# Nanobody substitutions against a DsrE family protein

The target is a DsrE family protein from Pseudomonadota.

Target sequence: MGTAKTLVVLGRHDHTEAMRVAAGLTIFGHAVRLILMGGPVADTPENAVQAESLELADVEPETTVPDQGLPYLDTAALAAALATAEAVISL

Starting nanobody, numbered sequentially along the chain: QVQLVESGGGLVQPGRSLRLSCAASGYNLLFGRSAWYRQAPGKQRELVASIRGASNINYADSVKGRFTISRDNGKNTVYLQMNSLKPEDTAVYYCNVKDGQYWGQGTQVTVSS

A model of the two together, with the target as the first chain:
Amino acid sequence: MGTAKTLVVLGRHDHTEAMRVAAGLTIFGHAVRLILMGGPVADTPENAVQAESLELADVEPETTVPDQGLPYLDTAALAAALATAEAVISL
Amino acid sequence: QVQLVESGGGLVQPGRSLRLSCAASGYNLLFGRSAWYRQAPGKQRELVASIRGASNINYADSVKGRFTISRDNGKNTVYLQMNSLKPEDTAVYYCNVKDGQYWGQGTQVTVSS
């Protein structure tokens, strides 16, 4: 286990996997931001399980989709978030 | 900006059912713990039921088997189905999210002959 890193996980194509990975990386000791993109998070049992994992890992997801009841990032805020990352994982 | 609006309370006879609703705006209920609390006159507010994630559900012993908490993420609404109501269920019922950070105004449930 190397030095803890500041990571950004982008959920572009697979929100379920992005949530799972973000929770896992945080439990593993990294500082993680999860940014959900492309659309609303679907109302599925799998997503509810991963949402619980995020809460237990103390990860609050952010979104580029307006009006989702989550912290919202416009284009400038997204760019700033990516600039802070030591690594970006796109899923 | 978070608002919680409870509805569905009323006066009912013992043995009857009520369904409470809590509609949330500004907070996505999928990503947090939602709960129903109740407070009877002269008593402290007590947890009735909570829901987190897909299946992490807890109930107070006094309501197990009679009350069911559920969530409809499409409507961003949490529900409390209350069956076999008893006079001791009489209280103001409050919706709560984010571990006490946001509360609704409450809805009165009165169970009486």

Every structure here, and the effect of every sequence change, is predicted by computation rather than measured.

1. The binder's Arg33, in CDR1, only grazes the target's Glu55. Is binding enhanced by Arg33 to Phe? No, it is predicted to be diminished. Phe33 makes no steady contact, and losing a positive charge near an acidic residue may explain the decline.

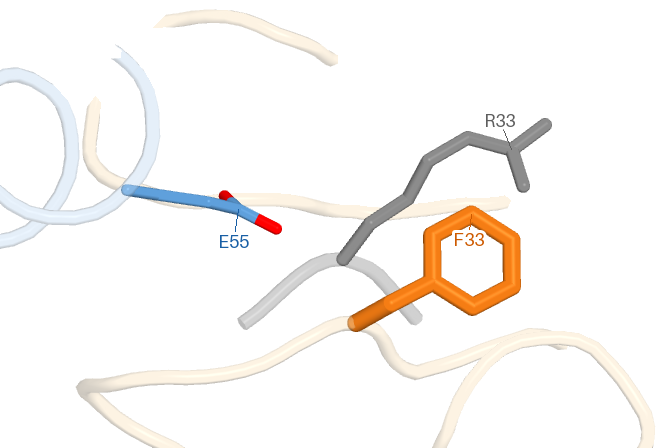
Arg33 to Phe beside Glu55, with the old side chain gray, the new one orange and target residues blue. Dashes in these pictures mark polar contacts in a single prediction; the text goes by what most predictions agree on, which may be fewer bonds.

2. In CDR1, Phe31 rests against the target's Met19, Val41, Ala51, Leu54, Pro61 and Leu70, while Gly32 brushes Glu55. Do Phe31 to Tyr and Gly32 to His together give tighter, looser or the same binding? Tighter, by prediction, and the pair becomes the baseline. Tyr31 keeps Ala51, Leu54, Pro61 and Leu70 but leaves Met19 and Val41. His32 lightly touches Glu55 and Glu60, and the binder's Arg33 gains a backbone hydrogen bond to Glu55. The loop may sit better, but neither substitution can be credited alone.

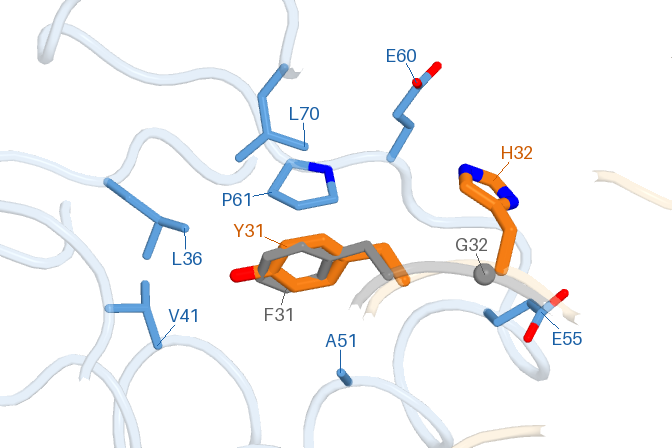
Phe31 to Tyr and Gly32 to His, with the target's Val41, Ala51, Glu55, Glu60, Pro61 and Leu70.

3. Asn28, in CDR1, hydrogen-bonds to the backbone of the target's Gln68, pairs backbone to backbone with Gly69, and lies against Gly69 and Leu70. How does Asn28 to Leu alter recognition? Predicted recognition worsens sharply, and the binder cannot be placed reliably. Leucine is similar in size but has no side-chain amide, which is probably needed to grip this target loop.

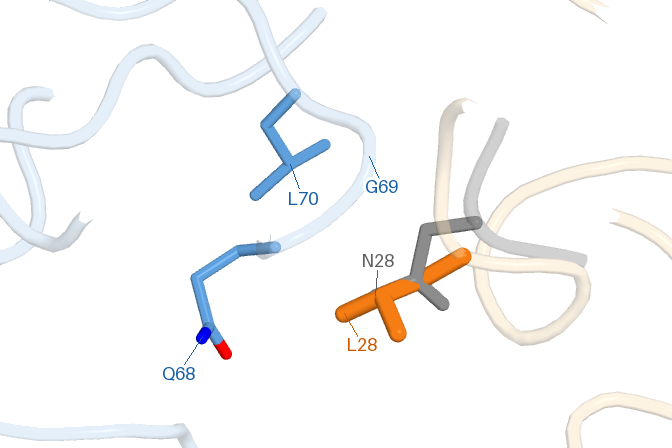
Asn28 to Leu, overlaid on the earlier pose, near the target's Gln68, Gly69 and Leu70.

4. Arg52, in CDR2, lies against the target's helical Glu52 and Glu55 and forms a salt bridge with the latter. Is the binder's Arg52 to Thr beneficial? No, it is predicted to be highly detrimental. Thr52 touches only Glu52, and a new salt bridge from the binder's Lys98 to Glu60 does not compensate. Threonine probably lacks the reach and charge to hold Glu55.

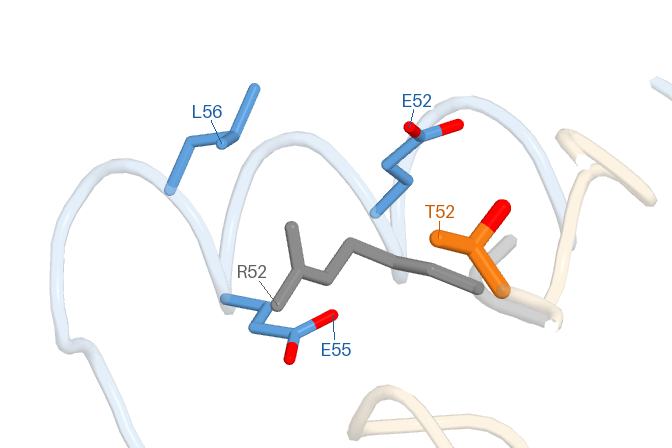
Arg52 to Thr, with the target's Glu52, Glu55 and Leu56.

5. Ala54, in CDR2, sits against the target's Ala48. Does Ala54 to Pro leave binding unchanged? No, predicted binding goes down. Pro54 keeps that contact, and the binder's His32 and Ser55 gain hydrogen bonds to Glu60 and Glu52, respectively. However, its Asn56 loses a hydrogen bond to Glu52, and its framework Asn73 loses one to Asp43. Proline's rigid backbone may shift the loop unfavorably.

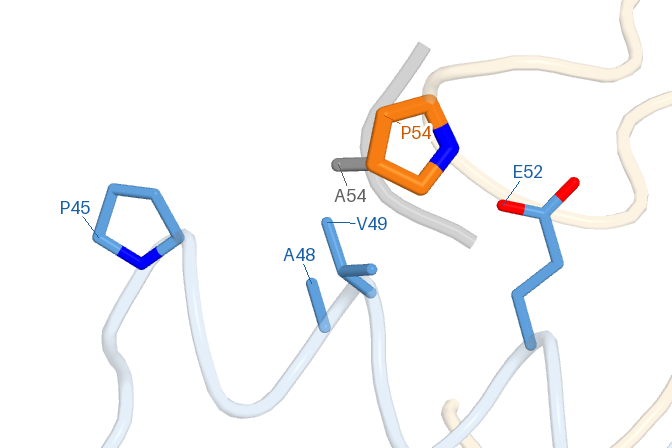
Ala54 to Pro, with the target's Pro45, Ala48, Val49 and Glu52.

6. The baseline's Arg52 still spans the target's Glu52 and Glu55. Does Arg52 to Ser give the target a stronger partner? No, a much weaker one is predicted. Ser52 and the backbone of the binder's Ala54 both hydrogen-bond to Glu52, and Lys98 again pairs with Glu60. These gains apparently cannot replace arginine's hold on Glu55.

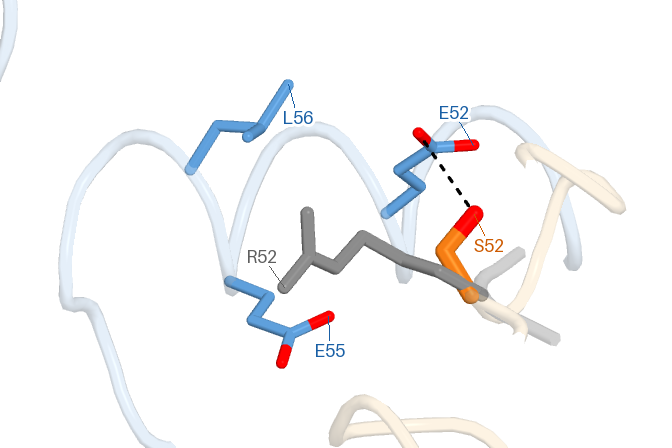
Arg52 to Ser, with the target's Glu52, Glu55 and Leu56.

7. Is binding enhanced by Arg52 to Gln, which puts a neutral amide where the binder forms its salt bridge to Glu55? No, it is predicted to be diminished, though less severely than with threonine or serine. Gln52 touches and hydrogen-bonds to Glu55, while the binder's Asn56 loses its bond to Glu52. Glutamine's length probably preserves part of arginine's role.

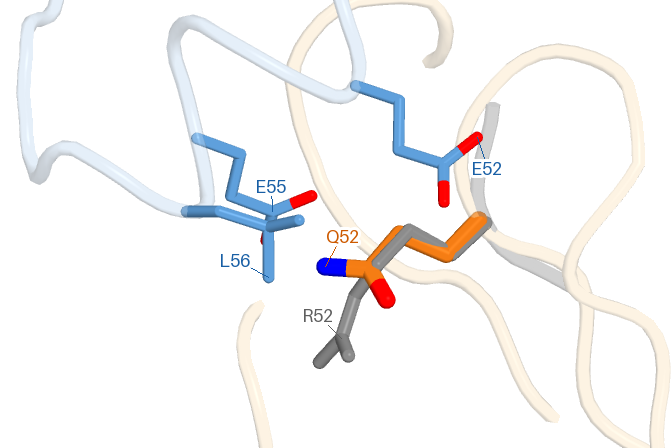
Arg52 to Gln, with the target's Glu52, Glu55 and Leu56.

8. The binder's Arg33 now hydrogen-bonds to Glu55 through its backbone. Is binding tighter, looser or the same with Arg33 to Pro? Far looser, in the model. Pro33 touches Glu55 without the hydrogen bond, and the binder's Arg52 and Asn73 lose their packing against Glu52 and Asp43. Proline has no backbone NH to donate and may also distort CDR1.

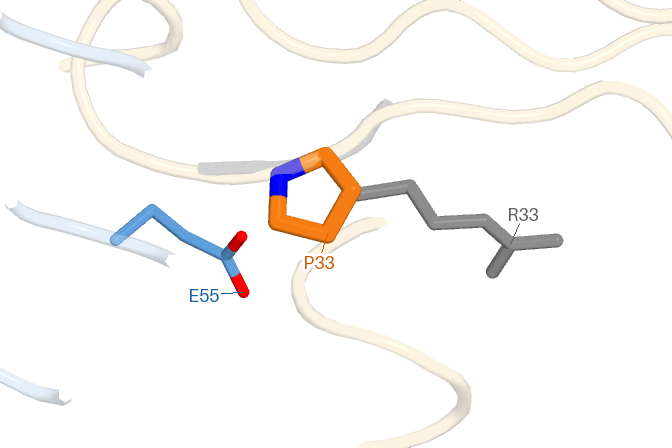
Arg33 to Pro beside the target's Glu55.

9. The binder holds Glu55 through both Arg33's backbone and Arg52's side chain. How does Arg33 to Asn with Arg52 to Gln alter recognition? Predicted recognition worsens greatly, with no dependable binding arrangement. Gln52 alone is milder, suggesting that Asn33 adds to the damage, perhaps by removing a second positive charge near the target's glutamates.

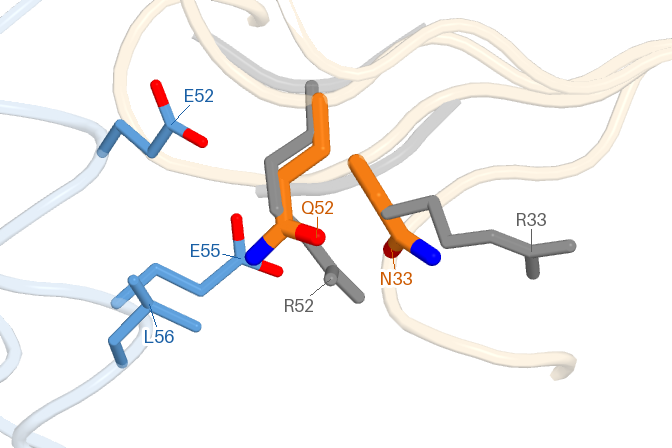
Arg33 to Asn and Arg52 to Gln, with the target's Glu52, Glu55 and Leu56.

10. The binder's Tyr31 nestles among the target's Ala51, Leu54, Pro61 and Leu70. Can Tyr31 to Met be regarded as beneficial? No, it is predicted to be very detrimental, and the binder's position becomes uncertain. Both phenylalanine and tyrosine fit this hydrophobic patch, so it probably needs a broad, rigid ring that flexible methionine cannot imitate.

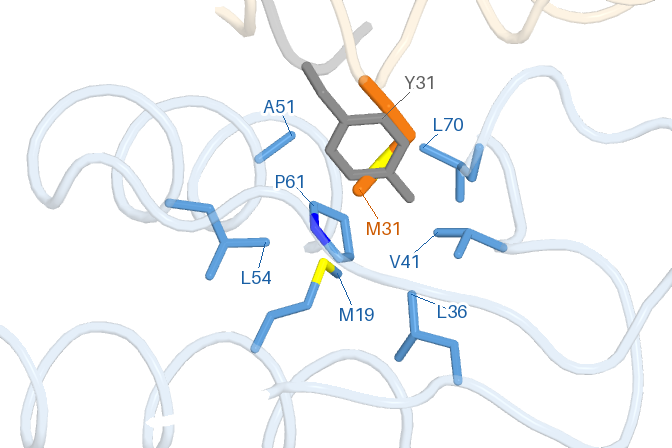
Tyr31 to Met, with the target's Met19, Val41, Ala51, Leu54, Pro61 and Leu70.

11. Tyr27, in CDR1, only skims the target's Gly69. Does Tyr27 to Leu leave binding unchanged? No, predicted binding rises greatly, and this variant becomes the baseline. Leu27 has the same faint contact, but the binder's His32 now presses against Glu60 and hydrogen-bonds to it. The benefit may be indirect, through the shape of CDR1. That bond is unlikely to be the whole explanation, since it also appears with Pro54.

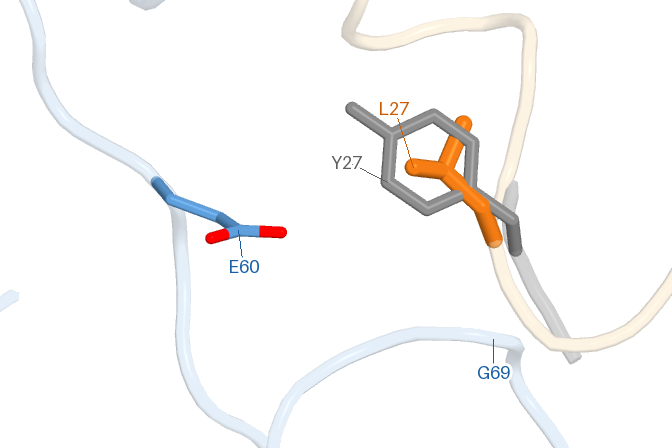
Tyr27 to Leu, with the target's Glu60 and Gly69.

12. The binder's Arg33 keeps its backbone bond to Glu55, and Gly53, in CDR2, lightly touches the target's Ala48 and Glu52. Does Arg33 to Pro with Gly53 to Phe make a stronger partner? No, a far weaker one is predicted, with no reliable placement. Phenylalanine might crowd the target's helix, but Pro33 is already damaging alone, so the ring's contribution is unknown.

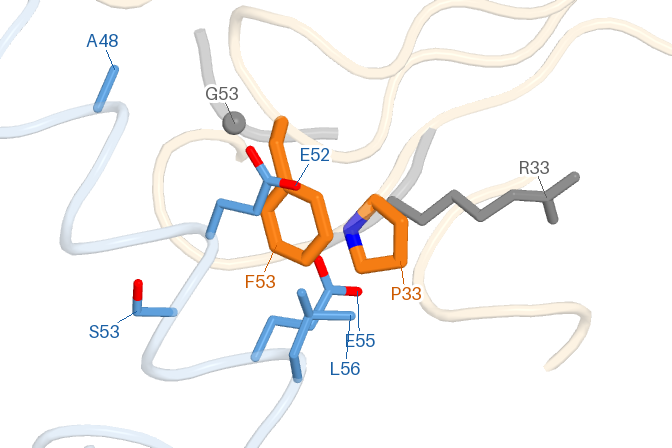
Arg33 to Pro and Gly53 to Phe, overlaid on the earlier pose, near the target's Ala48, Glu52 and Glu55.

13. In this baseline, the binder's Arg52 touches Leu56 as well as Glu52 and its salt-bridge partner Glu55. Is binding enhanced by Arg52 to Lys? No, it is predicted to be greatly diminished, and the model finds no convincing fit. Positive charge alone seems insufficient. Arginine's longer reach and flat guanidinium group, which offers several hydrogen bonds, probably matter too.

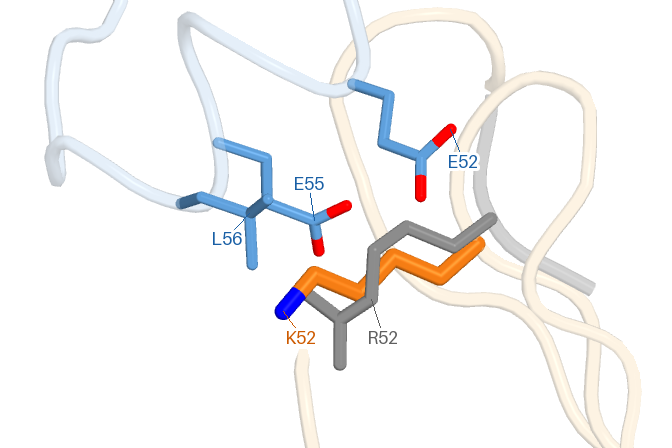
Arg52 to Lys, with the target's Glu52, Glu55 and Leu56.

14. Leu30, in CDR1, covers the target's Ala48 and Ala51, while the binder's Gly53 grazes Ala48 and Glu52. What is the verdict on Leu30 to Asp with Gly53 to Tyr? Predicted binding is much looser, with no trustworthy pose. Aspartate puts a negative charge against nonpolar residues on an acidic helix, and tyrosine adds bulk where glycine had none. Either or both could be responsible.

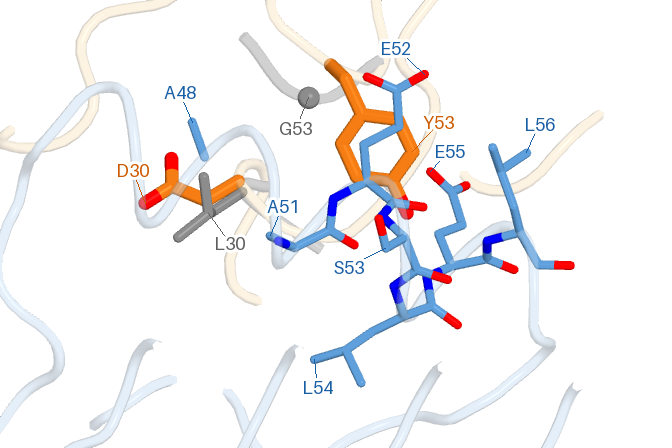
Leu30 to Asp and Gly53 to Tyr, overlaid on the earlier pose, near the target's Ala48, Ala51, Glu52 and Glu55.

15. The binder's Asn28 grips the target loop at Gln68 and Gly69, and Arg52 pairs with Glu55. How does Asn28 to Leu with Arg52 to Tyr alter recognition? It is predicted to worsen markedly, leaving the binder without a well-defined position. Leu28 has that effect alone in an earlier round, so tyrosine cannot be judged separately, although it cannot form the salt bridge.

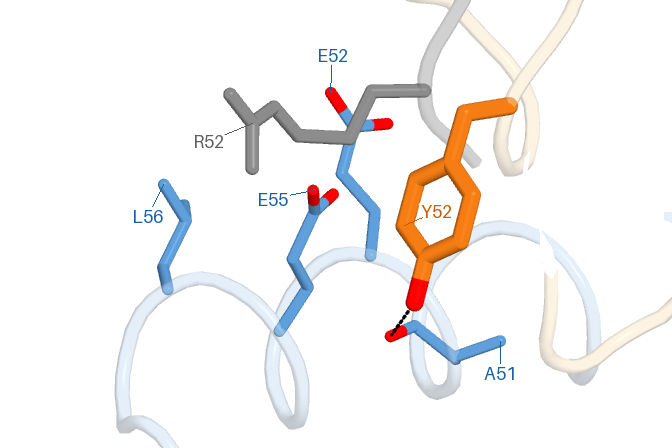
Arg52 to Tyr, with the target's Ala51, Glu52, Glu55 and Leu56.

16. The binder's Leu27 brushes Gly69, and Arg33's backbone bonds to Glu55. Is Leu27 to Met with Arg33 to Phe beneficial? No, it is predicted to be detrimental. Both contacts survive, but the binder's His32 loses its hold on Glu60, and its Asp72 comes close to the like-charged Asp43. Phe33 is unfavorable alone in the first round, so Met27 cannot be blamed with confidence.

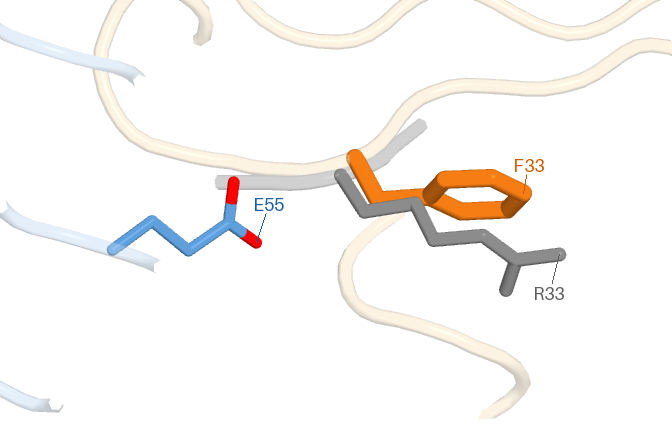
Arg33 to Phe beside the target's Glu55.

The best design is the baseline from round 11, carrying Tyr27 to Leu, Phe31 to Tyr and Gly32 to His. Its interface is modelled with confidence, and it is predicted to bind far better than the starting nanobody.

Final sequence: QVQLVESGGGLVQPGRSLRLSCAASGLNLLYHRSAWYRQAPGKQRELVASIRGASNINYADSVKGRFTISRDNGKNTVYLQMNSLKPEDTAVYYCNVKDGQYWGQGTQVTVSS

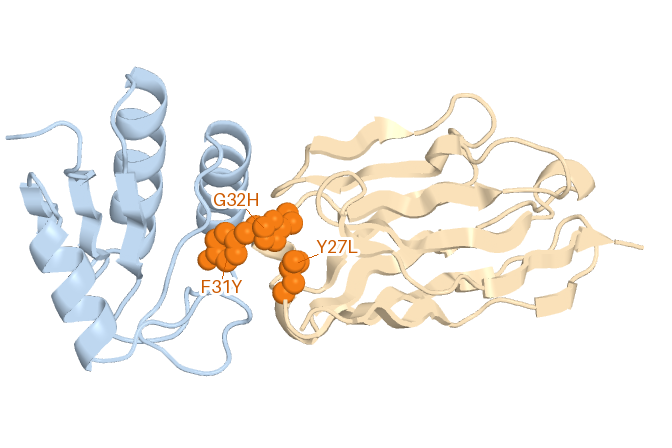
The final complex, with the target pale blue, the binder pale orange and the changed side chains as orange spheres.

Against this target, the predictions favor an aromatic ring at binder position 31 for the patch of Ala51, Leu54, Pro61 and Leu70, with nonpolar Leu30 alongside on Ala48 and Ala51. They favor asparagine at 28 for the backbone of Gln68 and Gly69, and leucine over tyrosine at 27, despite its minimal contact.

The target's acidic residues are best met, in these models, by hydrogen-bond donors and positive charges. Arginine at binder position 52 outperforms every replacement tried against Glu55, and Arg33 adds a backbone bond to the same residue. His32 and Lys98 engage Glu60, Asn56 bonds to Glu52, and Asn73 bonds to Asp43.

The predictions disfavor leucine at 28, methionine at 31, proline at 33 or 54, phenylalanine at 33, and even lysine at 52. Aspartate at 30 and large rings at 53 also warrant caution, though they appear only in combination with other substitutions.